# Shaping a minibinder against charged multivesicular body protein 2a

The starting design was a 78-residue minibinder that laid two helices and their connecting loop against a largely helical target, charged multivesicular body protein 2a from Rhabditomorpha (possibly just one domain of it). All structures and binding effects here are model predictions, and experiments might show something different.

Target sequence: MDFLFGRRKTPAELLRQNQRALNKAIRELDRERARMEAQEKKIIADIKNMAKKNQMDSVKVMAKDLVRTRRYVKKFIMMKANIQVCKRIF

Starting design: KKRIKKKIYLLKSFVNILAIDDFFFRADDDDDEDPTKPTSSPHSLTTRRIRARFRRIARAVLPVFLQMLAMAAARSSS

Computed backbone of the complex, before any changes:
């Protein structure tokens, strides 16, 4: 009754499915990297505005967010590079 | 035969890197343990969304790496 063809995917079908999943992940990583780079620019602009207003406590908090955002960008770039290497060895 | 073993070694390395990154992202959650209420950054919500999106993508990629590792191992045994 719950039979669903039970047929396993061929090695070629599995490779094709994996390639599609990796390509999707690459596109998502690029989109998120672009968002984070835009966020960096926004944080930098907000820091400059708060520094002009002598709101140095706000500057300190936003500087922490900037460092964290740059750390995430680096992680996204590294994950994309690892995915691209994986695609090339296959 | 050596090329297949290199591919397996590289895939295992990538899996380990992903697991380590996911672990360190969880350690960064402690930044909110005692948030100074008036010092909340207007960007903190965006930062939390970035972490969640990274974990989602990593969780989608990890099974693919594991499956490709299994396929490479099967070829080396035959």
């Amino acid at each position: 009754m719950d039979f669903l063809f039970g047929r396993r995917k061929t090695p070629a079908e599995l490779l094709r499915q994996n390639q599609r999943a990796l390509n999707k992940a690459i596109r998502e990583l690029d989109r998120e990297r672009a968002r984070m780079e835009a966020q960096e620019k926004k944080i930098i602009a907000d820091i400059k505005n708060m520094a002009k207003k002598n709101q140095m406590d706000s500057v300190k908090v936003m500087a922490k967010d900037l460092v964290r955002t740059r750390r995430y960008v680096k992680k996204f770039i590294m994950m994309k590079a690892n995915i691209q290497v994986c695609k090339r060895i296959f | 035969k050596k090329r297949i073993k290199k591919k397996i070694y590289l895939l295992k390395s990538f899996v380990n890197i992903l697991a380590i990154d996911d672990f360190f992202f969880r350690a960064d959650d402690d930044d909110d343990e005692d948030p100074t209420k008036p010092t909340s950054s207007p960007h903190s919500l965006t930062t939390r969304r970035i972490r969640a999106r990274f974990r989602r993508i990593a969780r989608a990629v990890l099974p693919v790496f594991l499956q490709m590792l299994a396929m490479a191992a099967a070829r080396s045994s035959s």

The binder's first helix ran from target F90 back toward R71, and its loop reached target D46, M62 and D65. The second helix returned along a hydrophobic strip that included target M36, F76, M79, I83 and L22. Each trial made one or more swaps in the template, meaning the best design up to that point.

## The loop and its flanking helices

The first trial, D31S in the binder's loop, was expected to leave affinity about the same. D31 had formed a salt bridge with target R68, whereas serine found no lasting partner. Exposed charge pairs compete with water, which may explain why this one seemed dispensable. The starting design remained the template.

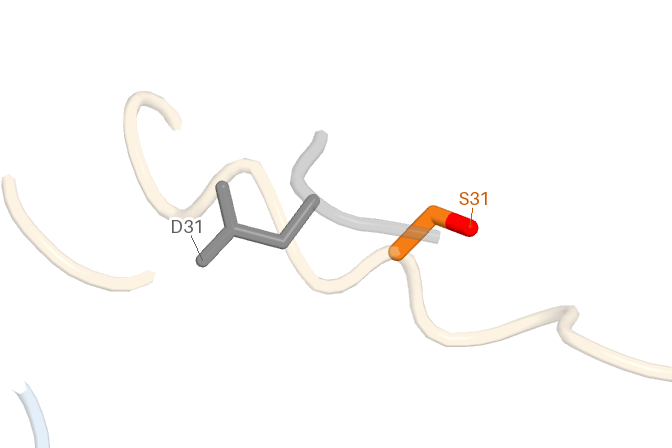
The D31S swap, with the old side chain in gray and the new in orange; target residues, blue in close-ups, are too distant to appear here. Only one of the repeated predictions is pictured each time, with dashes for its possible hydrogen bonds; the text follows the consensus of the predictions, so the two can differ.

T46Y, early in the second helix, also made little difference to expected affinity and was not kept. Threonine had rested against target Q39. Tyrosine preserved that contact, reached target M36 and hydrogen-bonded to its backbone. These additions looked useful, and the contacts alone did not explain the lack of benefit.

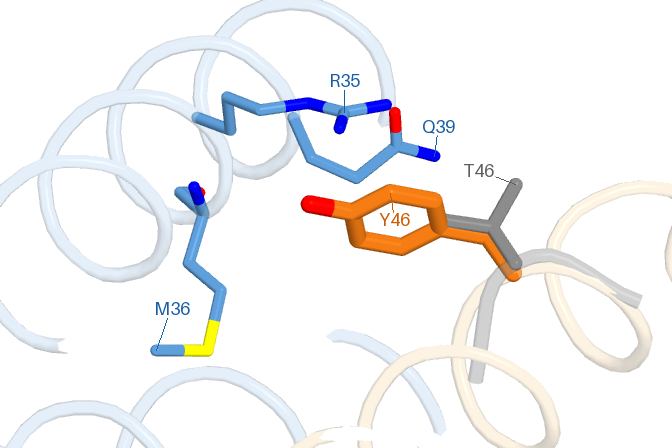
T46Y beside target R35, M36 and Q39.

With I17L in the first helix, the design was expected to be a comparable binder, so the template stood. Isoleucine only grazed target N82, and leucine did likewise. Moving the branch point of a hydrophobic side chain apparently offered the target nothing new.

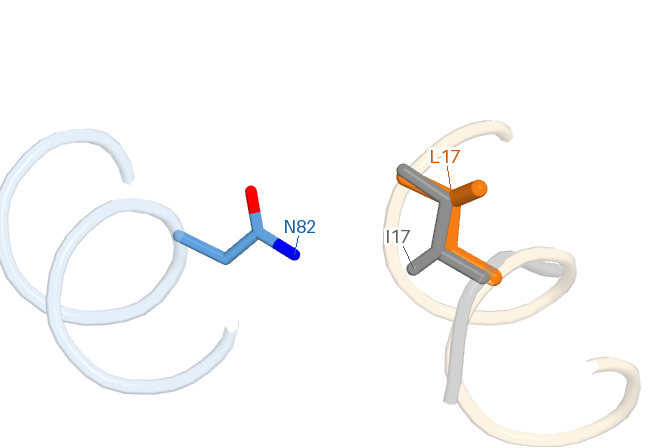
I17L beside target N82.

A different swap at that position, I17Y, was expected neither to enhance nor to reduce affinity appreciably. Where isoleucine had skimmed target N82, the longer tyrosine lay against M78, and binder D21 met target K75. Taken together, the two variants suggested a tolerant position in this pose. I17 was retained.

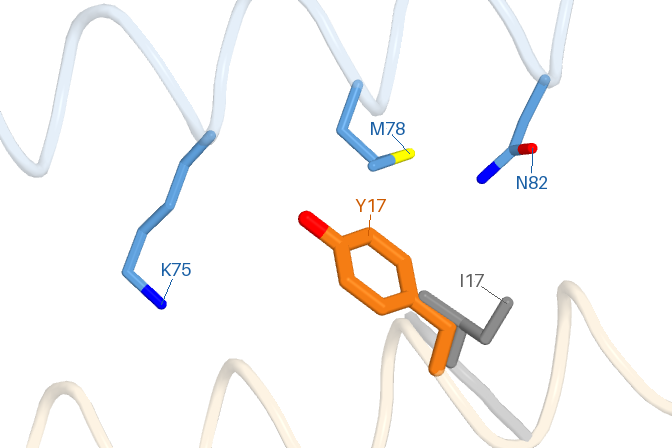
I17Y with target K75, M78 and N82.

The next trial paired L11K in the first helix with T39V in the loop, and expected affinity hardly moved. Lysine gave up leucine's hydrophobic contact with target F90, while valine lost threonine's faint touch on target V61. Binder K7 left target I89 and binder F14 left N82, but binder K6, L10 and S13 picked up I89, C86 and N82, respectively. The gains may have offset the losses, and neither swap was kept.

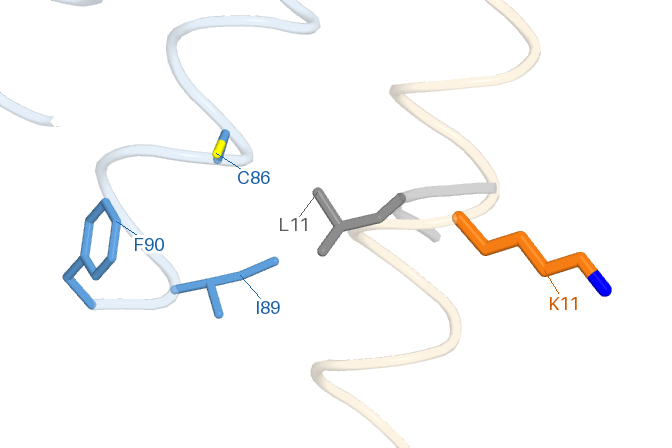
L11K with target C86, I89 and F90.

## The two ends of the interface

Q67E, late in the second helix, was expected to give a binder of similar strength and was set aside. Like glutamine, glutamate only brushed target L14 and N18, so its negative charge had no evident partner. Elsewhere, binder D29 gained a hydrogen bond to target Y72, while binder L11 and F14 lost their hold on target F90 and C86, respectively.

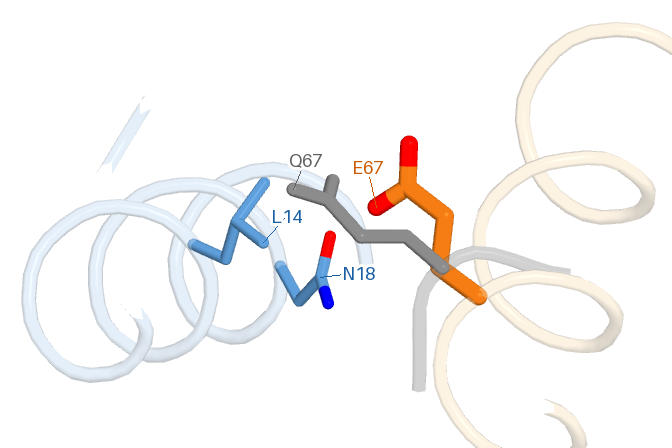
Q67E near target L14 and N18.

Back in the loop, T39G left expected affinity essentially unchanged. Removing the side chain erased a marginal contact with target V61, just as valine had. That contact probably contributed little, and the starting design was still the template.

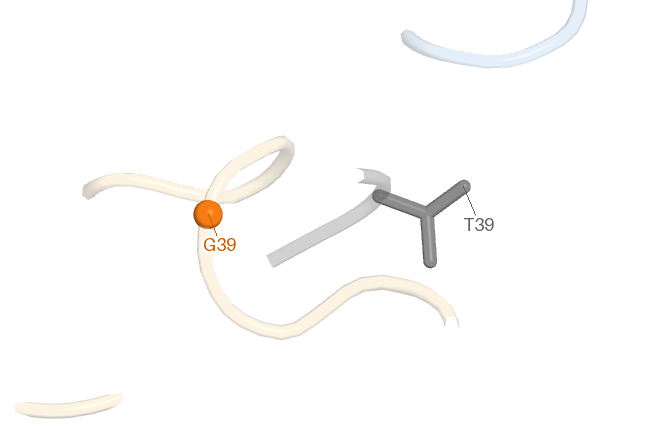
T39G, with no target residue near enough to be drawn.

## The helices along the hydrophobic strip

D21L and F25M, made together in the first helix, were expected to enhance affinity, and both entered the template. Neither aspartate nor leucine at position 21 engaged the target consistently, and methionine lost the contacts that F25 had made with target Y72 and K75.

The binder as a whole, however, settled into a different pose. Its K6 replaced K7 against target I89, its L10 reached C86, its S13 hydrogen-bonded to N82, and its L11 left F90. The benefit may have come from this reseating, since neither new side chain supplied a direct grip. It could not be assigned to either swap alone.

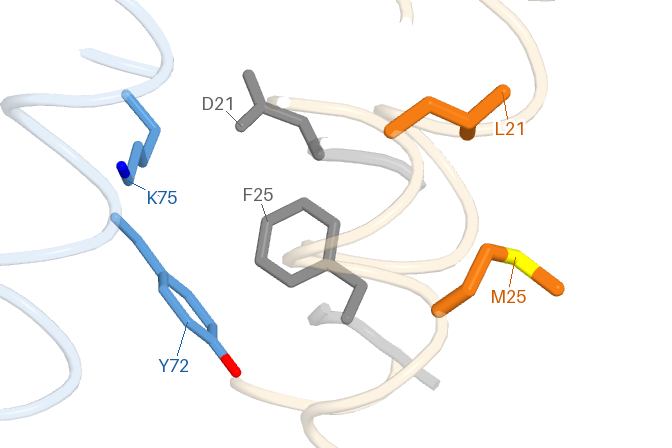
D21L and F25M with target Y72 and K75.

The design carrying T47Q in the second helix was expected to be a stronger binder and became the template. Threonine had leaned on target R68 and Y72. Glutamine stayed against Y72 and formed a hydrogen bond to T69, while farther along, binder V61 met target L22. Glutamine's greater length plausibly let its amide reach a hydroxyl that threonine could not.

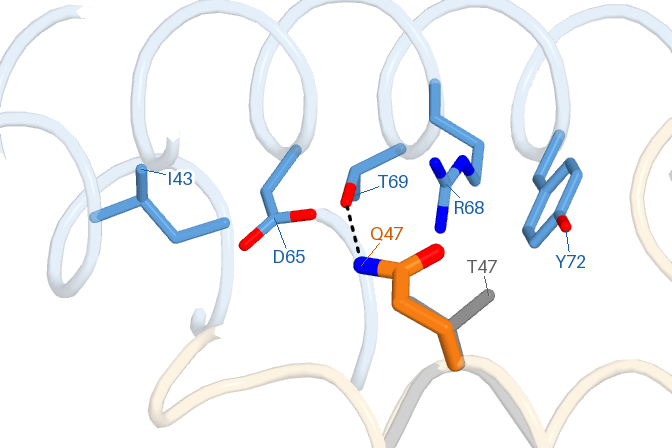
T47Q among target I43, D65, R68, T69 and Y72.

F14L in the first helix was expected to have little effect on affinity and was not adopted. F14 had touched target N82, V85 and C86 in the starting design, but it had no persistent contact in this template, and neither did leucine. Binder V61 slipped off target L22. The earlier reseating had apparently taken position 14 out of the interface, a reason to recheck contacts whenever a pose changes.

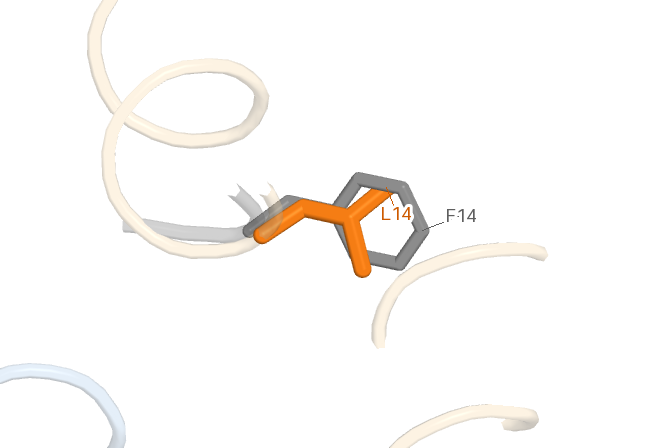
F14L, with no target residue close enough to show.

A trial combining R51W and V64S in the second helix was expected to reduce affinity sharply, and both swaps were dropped. R51 had hydrogen-bonded to target Y72 while sitting near the similarly charged R68. Tryptophan lay against both and removed the repulsion, but lost the hydrogen bond. V64 had covered target N18 and L22, whereas serine hydrogen-bonded to N18 and let go of L22.

Binder Q47 and I50 also came away from target Y72, and binder V61 from M79. New contacts with target L29, R35 and the backbone of D65 evidently did not compensate. Poorer packing around Y72 or L22 was a plausible cause, though either swap could have been responsible.

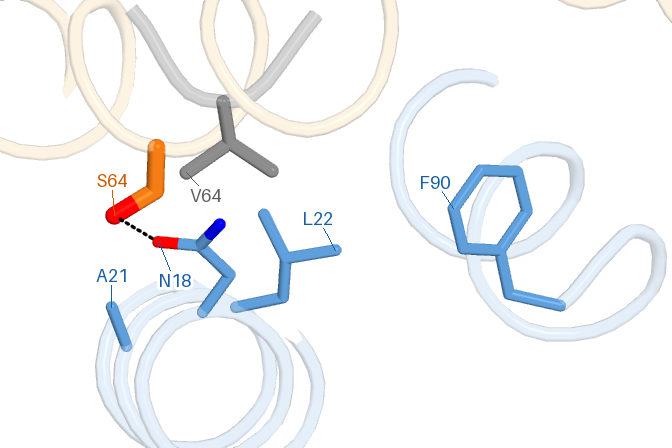
V64S with target N18, A21, L22 and F90.

With F24L in the first helix and I50W in the second, the design was expected to be a much weaker binder, so the template was unchanged. F24 had nestled against target Y72, K75 and F76, but leucine reached only Y72. I50 had bridged target M36, Y72 and F76, whereas tryptophan lay toward E32, R35 and M36.

Binder V61 again lost target M79, while binder Q47 gained the D65 backbone and binder F54 gained L29. Both swapped positions had withdrawn from target F76, suggesting that coverage of this aromatic patch mattered, although the trial did not separate their effects.

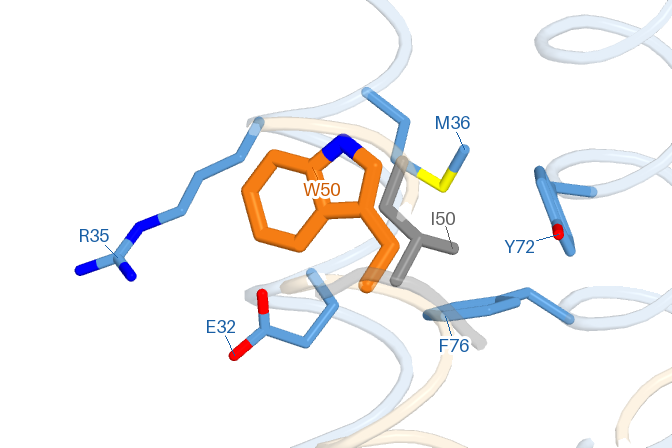
I50W among target E32, R35, M36, Y72 and F76.

On its own, F24W was expected to reduce affinity greatly and was discarded. Tryptophan retained target Y72 and K75 but lost F76. Neighbouring binder F23 parted from target R71 and Y72, and binder N16 no longer lay against N82, although contacts appeared at target F90, D65 and N18. The larger ring probably fitted poorly and disturbed the first helix. Since both replacements for F24 had missed F76, phenylalanine's shape seemed to matter more than hydrophobicity alone.

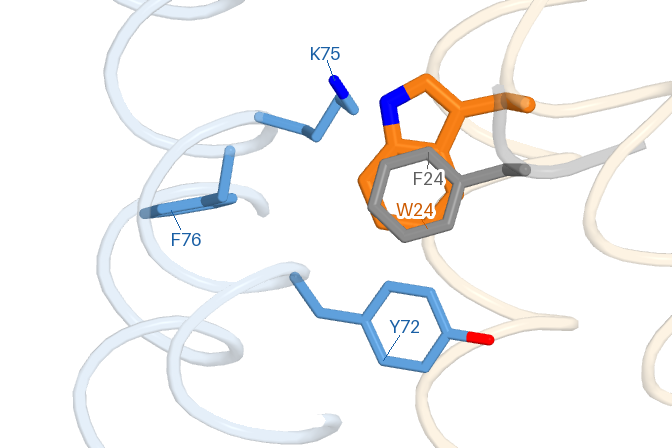
F24W with target Y72, K75 and F76.

## The polar contacts around the rim

S44A and Q67S, toward opposite ends of the second helix, produced no appreciable change in expected affinity and were not carried forward. Position 44 had no regular target partner before or after. In this template Q67 hydrogen-bonded to target N18, and serine preserved that bond, which may explain the tolerance. Binder M68 gained target N18 and L22, and binder M71 gained L14, while binder I57 and V61 lost A25 and L22, respectively.

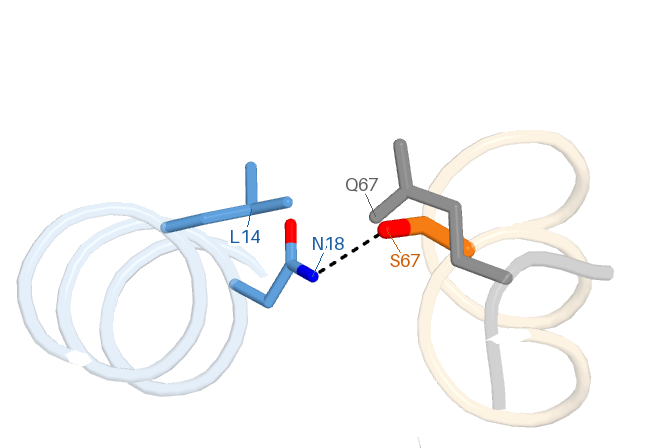
Q67S near target L14 and N18.

Introducing S13R in the first helix and Q67R in the second was expected to make a weaker binder, and neither was kept. Arginine at 67 maintained the hydrogen bond to target N18. Arginine at 13 still lay against target N82 and V85 but lacked serine's hydrogen bond to N82. Binder N16 and V61 lost their packing against N82 and L22, and binder K37 approached the likewise positive target K64. A poorer fit around N82 may have contributed, but S13R was never tested alone.

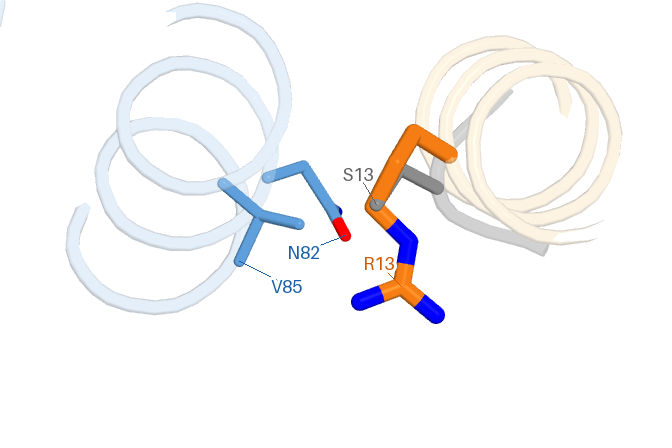
S13R beside target N82 and V85.

In the loop, H43Y was expected to enhance affinity, and it joined the template. Histidine had hydrogen-bonded to target Q39 and D46 while resting on I43, M62 and D65. Tyrosine gave up Q39 but kept the others. Binder D32 also formed a salt bridge with target R68, and binder M68 reached I89. The larger ring may have covered the hydrophobic I43 and M62 more effectively while still offering D46 a hydrogen-bond donor.

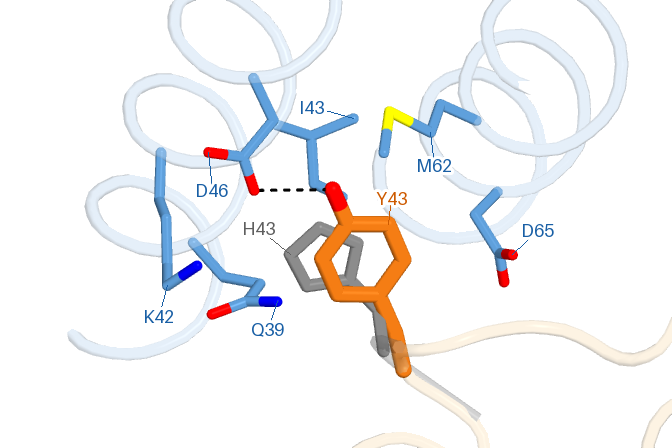
H43Y among target Q39, K42, I43, D46, M62 and D65.

## The whole interface

The best design overall carried D21L, F25M, H43Y and T47Q, and was expected to be a much stronger binder than the starting design.

Final design: KKRIKKKIYLLKSFVNILAILDFFMRADDDDDEDPTKPTSSPYSLTQRRIRARFRRIARAVLPVFLQMLAMAAARSSS

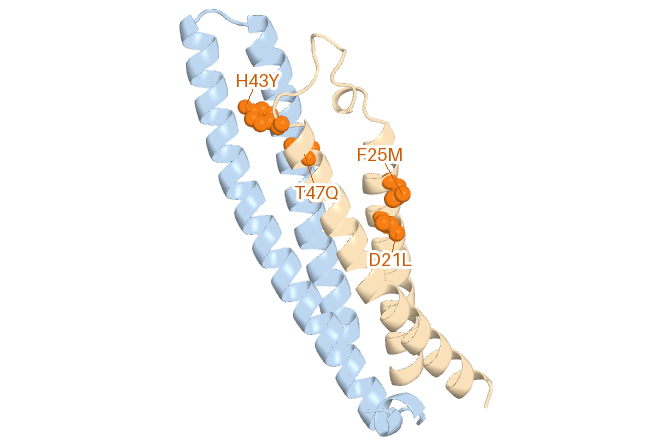
The final complex, with the target in pale blue, the binder in pale orange and the side chains changed by D21L, F25M, H43Y and T47Q as orange spheres.

The predictions favored closely fitted hydrophobic side chains over target Y72 and F76, particularly phenylalanine at binder position 24, accompanied by I50. Binder F54, I57, V61, V64 and F65 continued that surface along target M79, L29, L22 and I83, while binder I17, I20 and F23 lined the stretch from R71 to N82. Most of these were never varied individually, so their roles were inferred largely from contacts.

Around this core, the predictions favored side chains that combined packing with a hydrogen bond: glutamine at binder position 47 for target T69, tyrosine at 43 for target D46 and, less certainly, a small serine at 13 for target N82. Binder L21 and M25 were favored as a pair, perhaps for their effect on the pose, while positions 31, 39, 44 and 46 tolerated the swaps tried.

The predictions argued against tryptophan at binder position 24, and against the pairs F24L with I50W, R51W with V64S, and S13R with Q67R. The largest expected losses all came with reduced packing around target Y72 or F76, so this aromatic patch appeared to be the part of the interface most worth preserving.